The binder covered a surface of Poribacteria peptide deformylase that ran from an aspartate-rich loop, across a patch of isoleucine and leucine bordered by glutamates, to a pocket formed by loops, a strand and a helix. Every structure and binding outcome below was computed, not measured.

Target sequence: MEDNLTEENGKLDFHLSEDDEIYRIRMYGDPILHERALSIKAITEEDHQIAKKMLATMYSNPIGIGLAATQVGILRRLIVIDIDRDDPDNAPIVLINPEILEQEGESVIEEGCLSIPELKAEVKRPEKIIVSARTLDDEEIIIEDESLLARVLQHEIDHLNGILFIDHLSRKKQKRLKAKLRQIRQEHAEIPA

Starting minibinder, 94 residues: GTEDAEVYISEDYKRFYIKFSDGRYLQIKTLEADVNEEKSLYLFDAFVTEDGVSKRSTLFLYRDENGINRGILENEDSVTYLQYRLKRISDLLF

Modelled complex:
């Protein structure tokens, strides 16, 4: 295991090595993606390890910028986000029990998801949000945002509620994607291994 | 000086974002775009929103003579010079 917590590197506490374990990402068709994750009543060392492993999982994909615990088979209300993951001075965001308190406006942005490979769609969502959450250090935080982070937060919080971005699409668009979704389900079906 | 930034650009150029290294975000809502991708030239007439305040702006992205991605963001009050990396939102997985 390679550890980059040394003072010489100046790297974040969350790191990747070739030996780090990652979770298997649950793919479209897995019923867990429609389950509601449970609130975390007390933050423990287990949650720190889950967050670390979720970050490793997200970073193992070169373009992943968000991940919810549901997507790795864990029904706890925990999400990780790192939009600017190529910036060594930037720390990932780890949120526990995130909740949208306010939302306003609307925007349309194309979204993709680690759990629905090779499918992108334009999704209408509120433009600005206010989110409350707790950090891994059990500090309460409030995030007010109207940028790409606001969009990613909404995507990840939906996962905790069993909602996929394709659920926001019109019936007409869902019909057009039916064949592709069926293909994804067949190629990535969760067969007991 | 020149500010380091990530430009998170959409495929249709209609709505995208600029993140500066200090953590500030700008939302770009394009009115008109003139794009030559072969020459790495992008000219946007847009509303640019920062902290809820929206200003009509011109955003010019180009590659300078040394091959460095540069940008000029101009409105009635200010001019901001950028050095940027380009990322396509459609390439990201949320």
């Amino acid at each position: 295991m390679e550890d980059n917590l040394t003072e010489e590197n100046g790297k974040l506490d969350f790191h990747l090595s070739e030996d780090d374990e990652i979770y298997r990402i649950r793919m479209y068709g897995d019923p867990i993606l429609h389950e509601r994750a449970l609130s975390i009543k007390a933050i423990t060392e287990e949650d720190h390890q889950i967050a670390k492993k979720m970050l490793a999982t997200m970073y193992s994909n070169p373009i992943g910028i968000g991940l919810a615990a549901t997507q790795v088979g864990i029904l706890r209300r925990l999400i990780v986000i790192d939009i600017d993951r190529d910036d060594p001075d930037n720390a990932p965001i780890v949120l526990i029990n995130p909740e949208i308190l306010e939302q306003e406006g609307e925007s349309v942005i194309e979204e993709g998801c680690l759990s629905i490979p090779e499918l992108k769609a334009e999704v209408k969502r509120p433009e600005k949000i206010i989110v409350s959450a707790r950090t891994l250090d059990d500090e309460e935080i409030i995030i007010e945002d109207e940028s790409l982070l606001a969009r990613v937060l909404q995507h990840e919080i939906d996962h905790l509620n069993g909602i996929l971005f394709i659920d926001h699409l019109s019936r007409k668009k869902q019909k057009r994607l039916k064949a592709k979704l069926r293909q994804i389900r067949q190629e990535h079906a969760e067969i007991p291994a | 000086g020149t500010e380091d930034a990530e430009v998170y650009i959409s495929e249709d150029y209609k709505r995208f974002y600029i993140k500066f290294s200090d953590g500030r975000y700008l939302q770009i809502k394009t009115l008109e775009a003139d794009v030559n991708e072969e020459k790495s030239l992008y000219l946007f007439d847009a509303f640019v929103t920062e902290d809820g305040v929206s200003k009509r702006s011109t955003l010019f992205l180009y590659r300078d003579e040394n091959g460095i991605n540069r940008g000029i963001l101009e409105n009635e009050d200010s001019v901001t010079y950028l050095q940027y990396r380009l990322k396509r939102i459609s390439d990201l997985l949320f």

At the start, binder strand residues Y8, Y17 and Y25 lay over target I83, I109, S147 and L148. Binder lysines and an arginine paired with surrounding acids, while the tail, ending in L93 and F94, reached the pocket around target I65 and G112. This design served as the current lead until a candidate beat it.

Carrying D91T, the complex appeared less stable in the prediction than the current lead. Binder D91, in the tail, had only grazed target I63 and K120. The candidate gave no reliable pose, so contacts did not explain the loss.

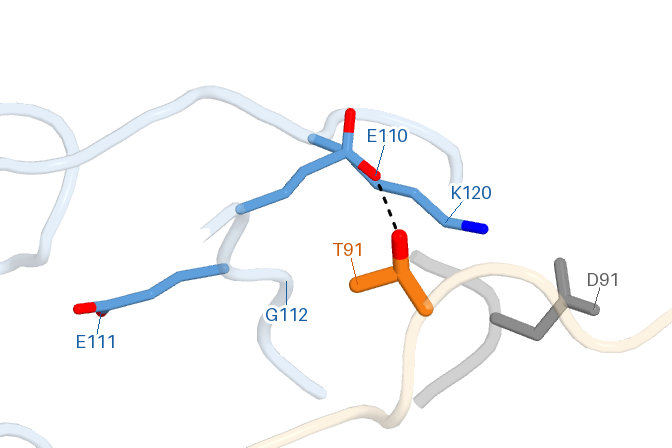
D91T near target E110, E111, G112 and K120, with the old side chain gray, the new one orange and target residues blue. Only one of the repeated predictions is pictured each time, with dashes for its possible hydrogen bonds; some don't hold up in repeat predictions, and the text doesn't count them.

Against the current lead, R15Y lowered predicted affinity. On the binder's second strand, arginine had rested against target S107 and formed a salt bridge with E127. The candidate could not be placed confidently, leaving open whether the missing arginine or the added ring was responsible.

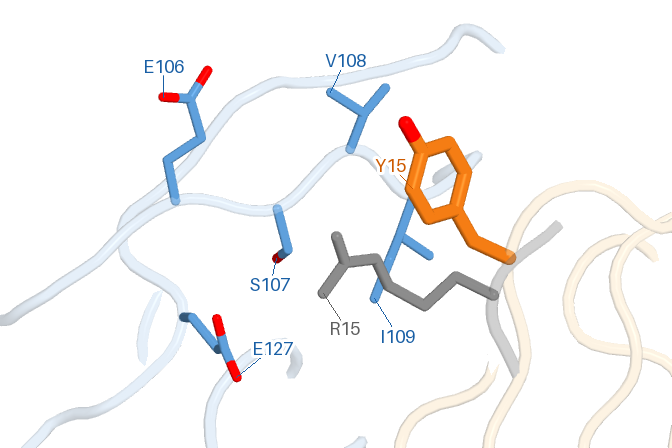
R15Y with target E106, S107, I109 and E127.

The next replacement was E6T, and the modelled hold became far tighter. Both side chains, on the binder's first strand, merely brushed target D84. Removing a negative charge beside that acidic loop plausibly relieved repulsion, which acts without close contact. E6T was carried forward.

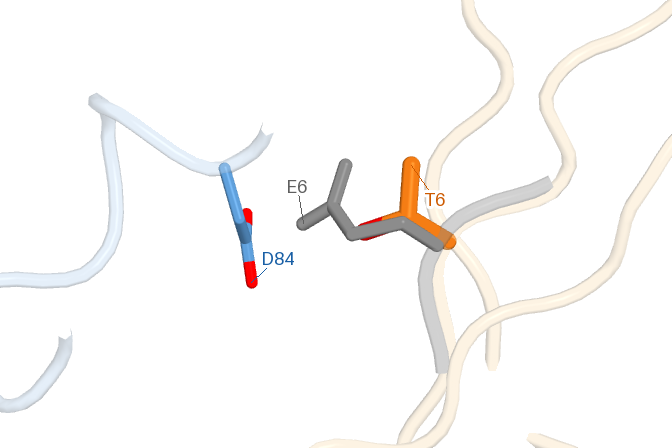
E6T beside target D84.

With E11D, the predicted complex looked about as stable as the current lead, which stayed. The binder's loop glutamate had skimmed target E110, and the shorter aspartate still left a negative charge near it.

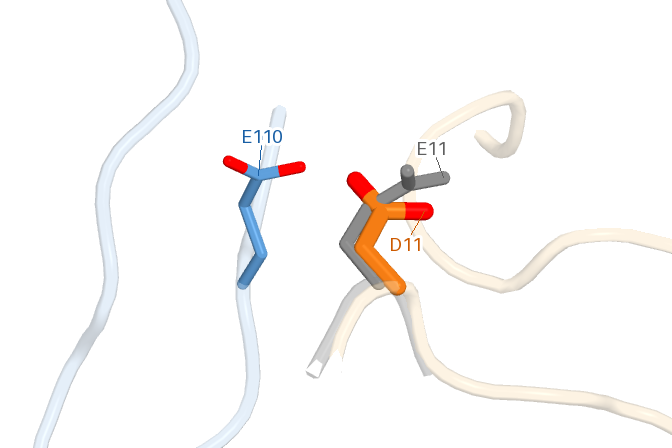
E11D beside target E110.

Relative to the current lead, K87A reduced computed affinity. Lysine on the binder's seventh strand had formed a salt bridge with target D86, whereas alanine made no lasting contact. Losing that charge pair was the likely cost.

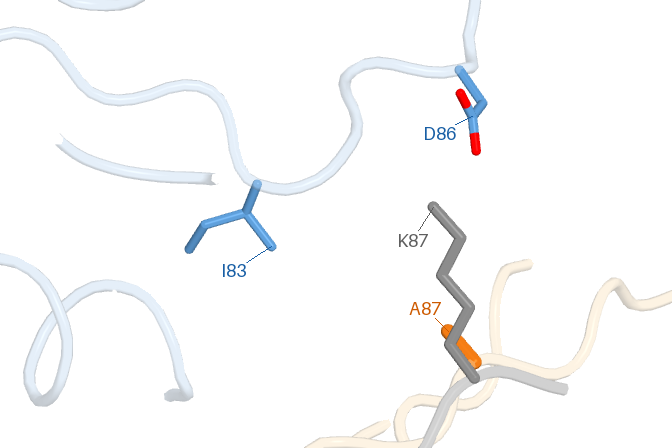
K87A with target I83 and D86.

I89F made the predicted hold far looser. Binder I89, in the loop leading to the tail, had lightly touched target I109, E110 and L148. Phenylalanine packed against I109 and L148, but among other shifts, binder Y17 lost target I109 and binder R15 lost its packing on target S107. The ring may have crowded its neighbours, so its extra contact was no net gain.

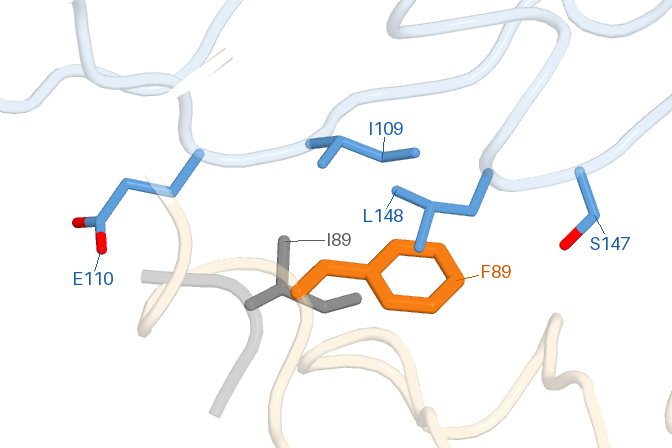
I89F with target I109, E110 and L148.

Carrying Y8F, the modelled complex appeared more stable than the current lead. Tyrosine on the binder's first strand had packed against target I83 and L148 and hydrogen-bonded to the I83 backbone. Phenylalanine lost that bond, kept the packing and added target D84. Binder T6 also settled against D84, and binder K19 and R85 reached target D87. Perhaps the hydroxyl's bond had not repaid the cost of removing it from water. Y8F joined E6T.

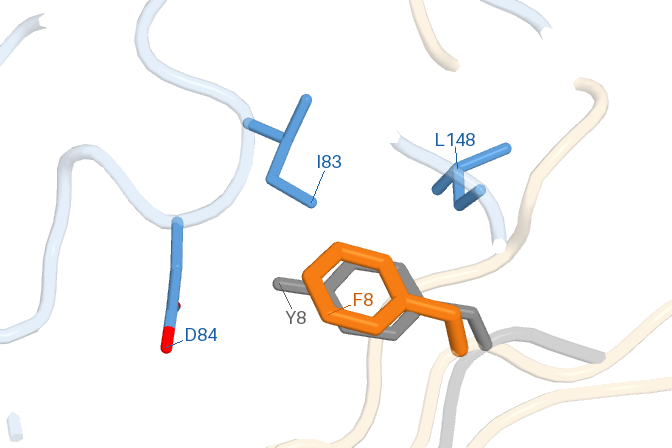
Y8F with target I83, D84 and L148.

With that new lead as the baseline, L93Q+F94L lowered predicted affinity. The binder's tail kept its backbone hydrogen bonds to target I63, I65 and G112. Glutamine added a bond to the target's C113 backbone, while the smaller leucine lost phenylalanine's contact with target V152. A less filled pocket or a partly buried amide could explain the result, but neither replacement was tested alone.

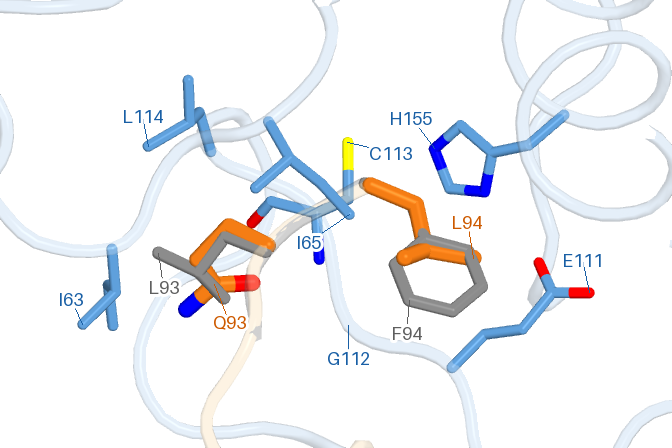
L93Q+F94L with target I63, I65, G112, C113 and H155.

After Y17K, the computed hold was far looser. Tyrosine on the binder's second strand had covered target I109, S147 and L148, and no dependable pose emerged with lysine. A flexible, charged side chain probably suited this largely nonpolar patch poorly.

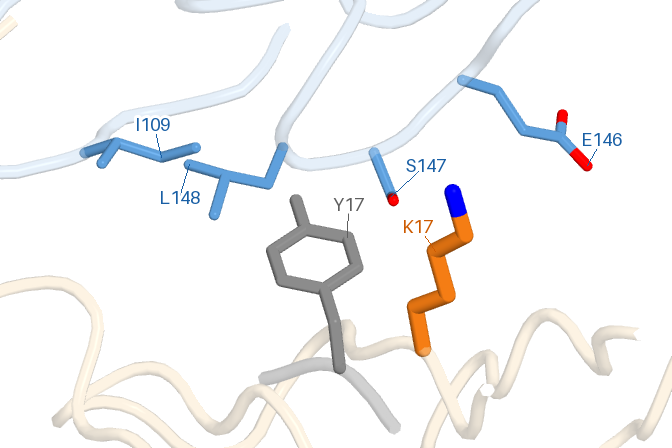
Y17K with target I109, S147 and L148.

With I89R, the complex was predicted to be far less stable than the current lead. Isoleucine's light contacts with target I109, E110 and L148 gave way to an uncertain binding arrangement. Since phenylalanine had also fared badly, binder position 89 seemed to have little room for a larger residue.

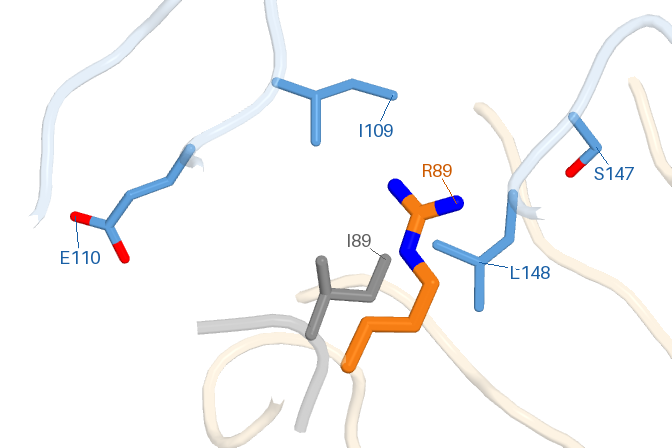
I89R with target I109, E110 and L148.

Compared with the current lead, Y17P lowered expected affinity. Proline retained target S147 and L148 but lost I109, and binder Q27 lost its hydrogen bonds to target E127 and E146, although some contacts formed elsewhere. Proline covers less surface than tyrosine and lacks the backbone NH used in strand pairing, and either could have mattered.

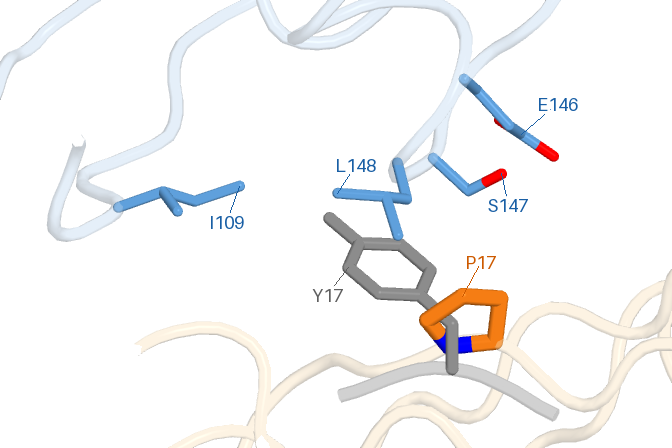
Y17P with target I109, S147 and L148.

The pair D4R+Y25W made the modelled hold far tighter. On the binder's first strand, D4 had lacked a steady partner, whereas arginine formed salt bridges with target D87 and D89. On the third strand, tryptophan kept tyrosine's contacts with target I83 and S147 and extended to L148. Charge matching and broader nonpolar coverage were both plausible contributors, but their shares could not be separated. Both replacements entered the current lead.

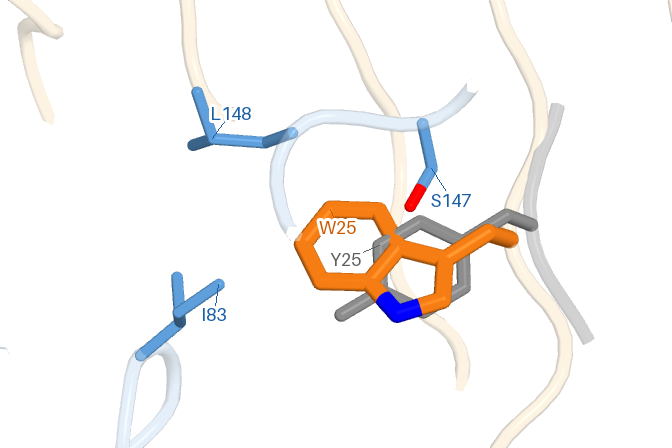
Y25W with target I83, S147 and L148.

Carrying G23N, the computed complex appeared about as stable as the current lead. Glycine on the binder's third strand had no persistent target contact, and asparagine only grazed target N90. It was not kept.

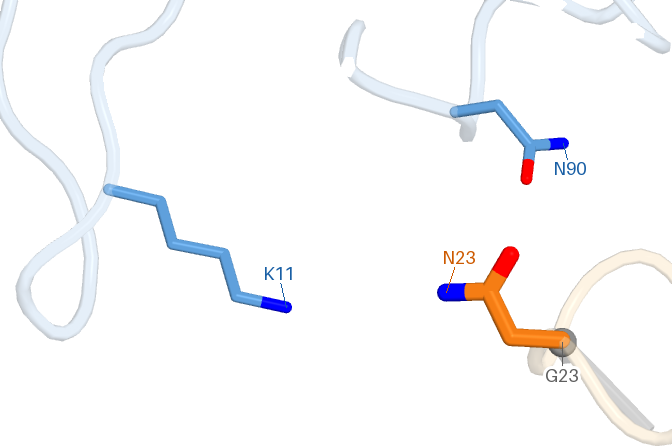
G23N with target K11 and N90.

R15V kept predicted affinity near baseline and was not adopted either. Valine gave up arginine's salt bridge to target E127, its hydrogen bond to the E106 backbone and its packing on S107, while binder I89 gained target L148. The arginine thus seemed dispensable, suggesting that the earlier loss with R15Y came from accommodating the ring.

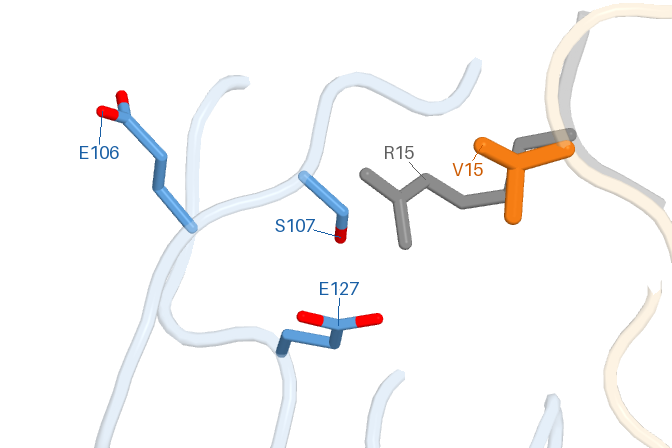
R15V with target E106, S107 and E127.

With Q27R+L92F, the modelled hold was neither clearly tighter nor looser. Arginine on the binder's third strand exchanged glutamine's hydrogen bonds for salt bridges with target E127 and E146. In the tail, phenylalanine lay against target I65 as leucine had. The current lead stayed, though opposing effects could have cancelled.

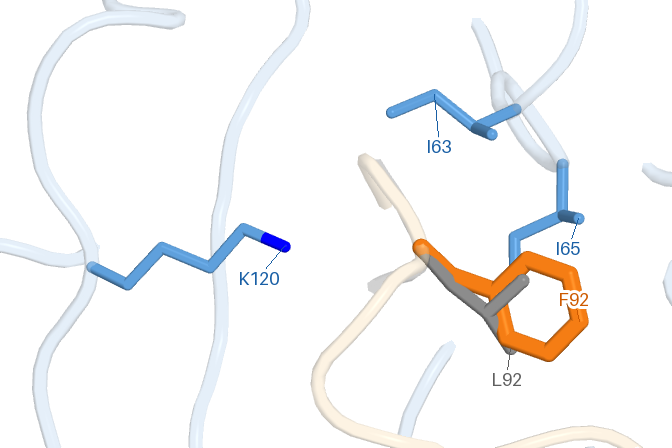
L92F with target I63, I65 and K120.

Carrying Y17F+L93F, the predicted complex seemed about as stable as the current lead, which again stayed. Binder F17 preserved the contacts with target I109, S147 and L148, hinting that the ring mattered more than the hydroxyl. Binder F93 kept leucine's contacts and added target N61, P117 and K120. Elsewhere, binder R15 lost its salt bridge to target E127.

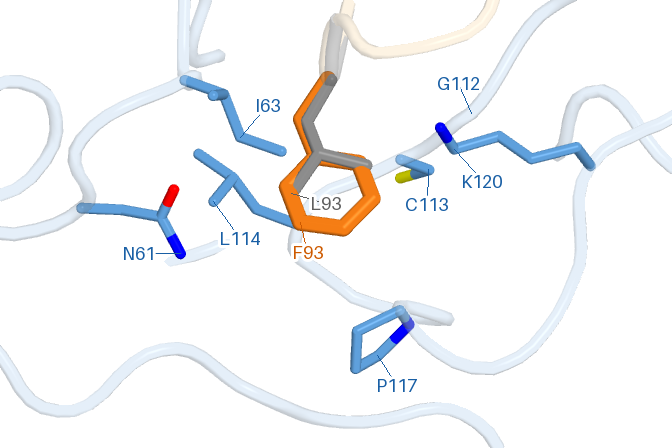
L93F with target N61, I63, L114, P117 and K120.

Against the current lead, R85K left computed affinity about level and was not retained. Arginine on the binder's seventh strand had paired with target D84 and leaned on D86 and D87, while lysine only brushed the latter two. Keeping a positive charge near the loop may have been enough.

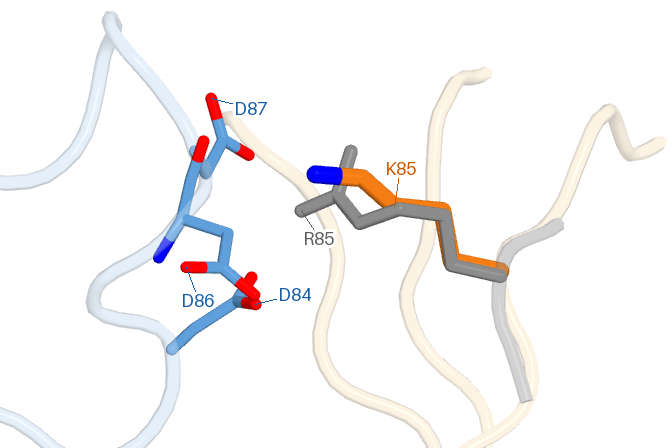
R85K with target D84, D86 and D87.

Q27A left the predicted hold essentially unchanged. Alanine surrendered the hydrogen bonds to target E127 and the E146 backbone and scarcely reached E146, so those bonds apparently contributed little overall. The current lead stood.

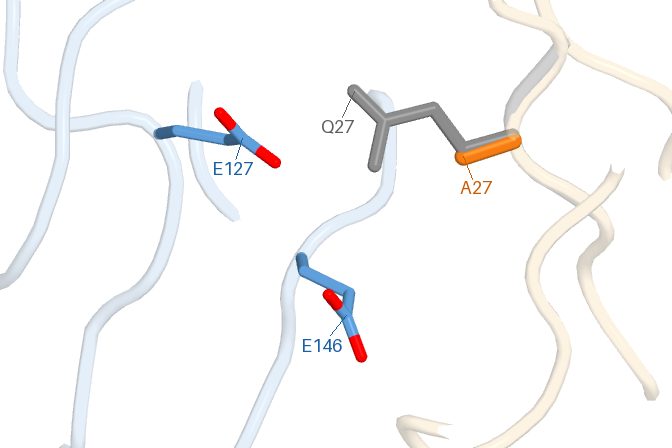
Q27A with target E127 and E146.

The best design overall carried D4R+E6T+Y8F+Y25W and ranked far above the start in predicted binding, with a confidently modelled interface.

Its sequence: GTERATVFISEDYKRFYIKFSDGRWLQIKTLEADVNEEKSLYLFDAFVTEDGVSKRSTLFLYRDENGINRGILENEDSVTYLQYRLKRISDLLF

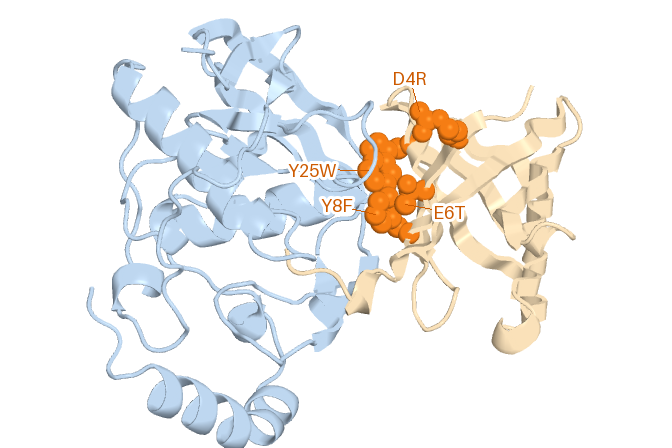
The whole final complex, with the target pale blue, the binder pale orange and the side chains of D4R+E6T+Y8F+Y25W as orange spheres.

For this target, the predictions favored aromatic side chains at binder positions 8, 17 and 25, covering target I83, I109, S147 and L148, with phenylalanine preferred to tyrosine at 8. They also favored a nonpolar tail, with binder L93 and F94 occupying the pocket and bonding through their backbone to target I63, I65 and G112. Facing the target's acidic loop from D84 to D89, neutral or positive binder residues did best: threonine at 6, lysine at 87, either arginine or lysine at 85, and arginine at 4, though that was tested only alongside W25. The polar contacts of binder positions 15 and 27 near target E127 looked negotiable. The binder choices to avoid, by these predictions, were glutamate at 6, tyrosine at 15, lysine or proline at 17, alanine at 87, bulkier residues at 89, threonine at 91 and the pair L93Q+F94L.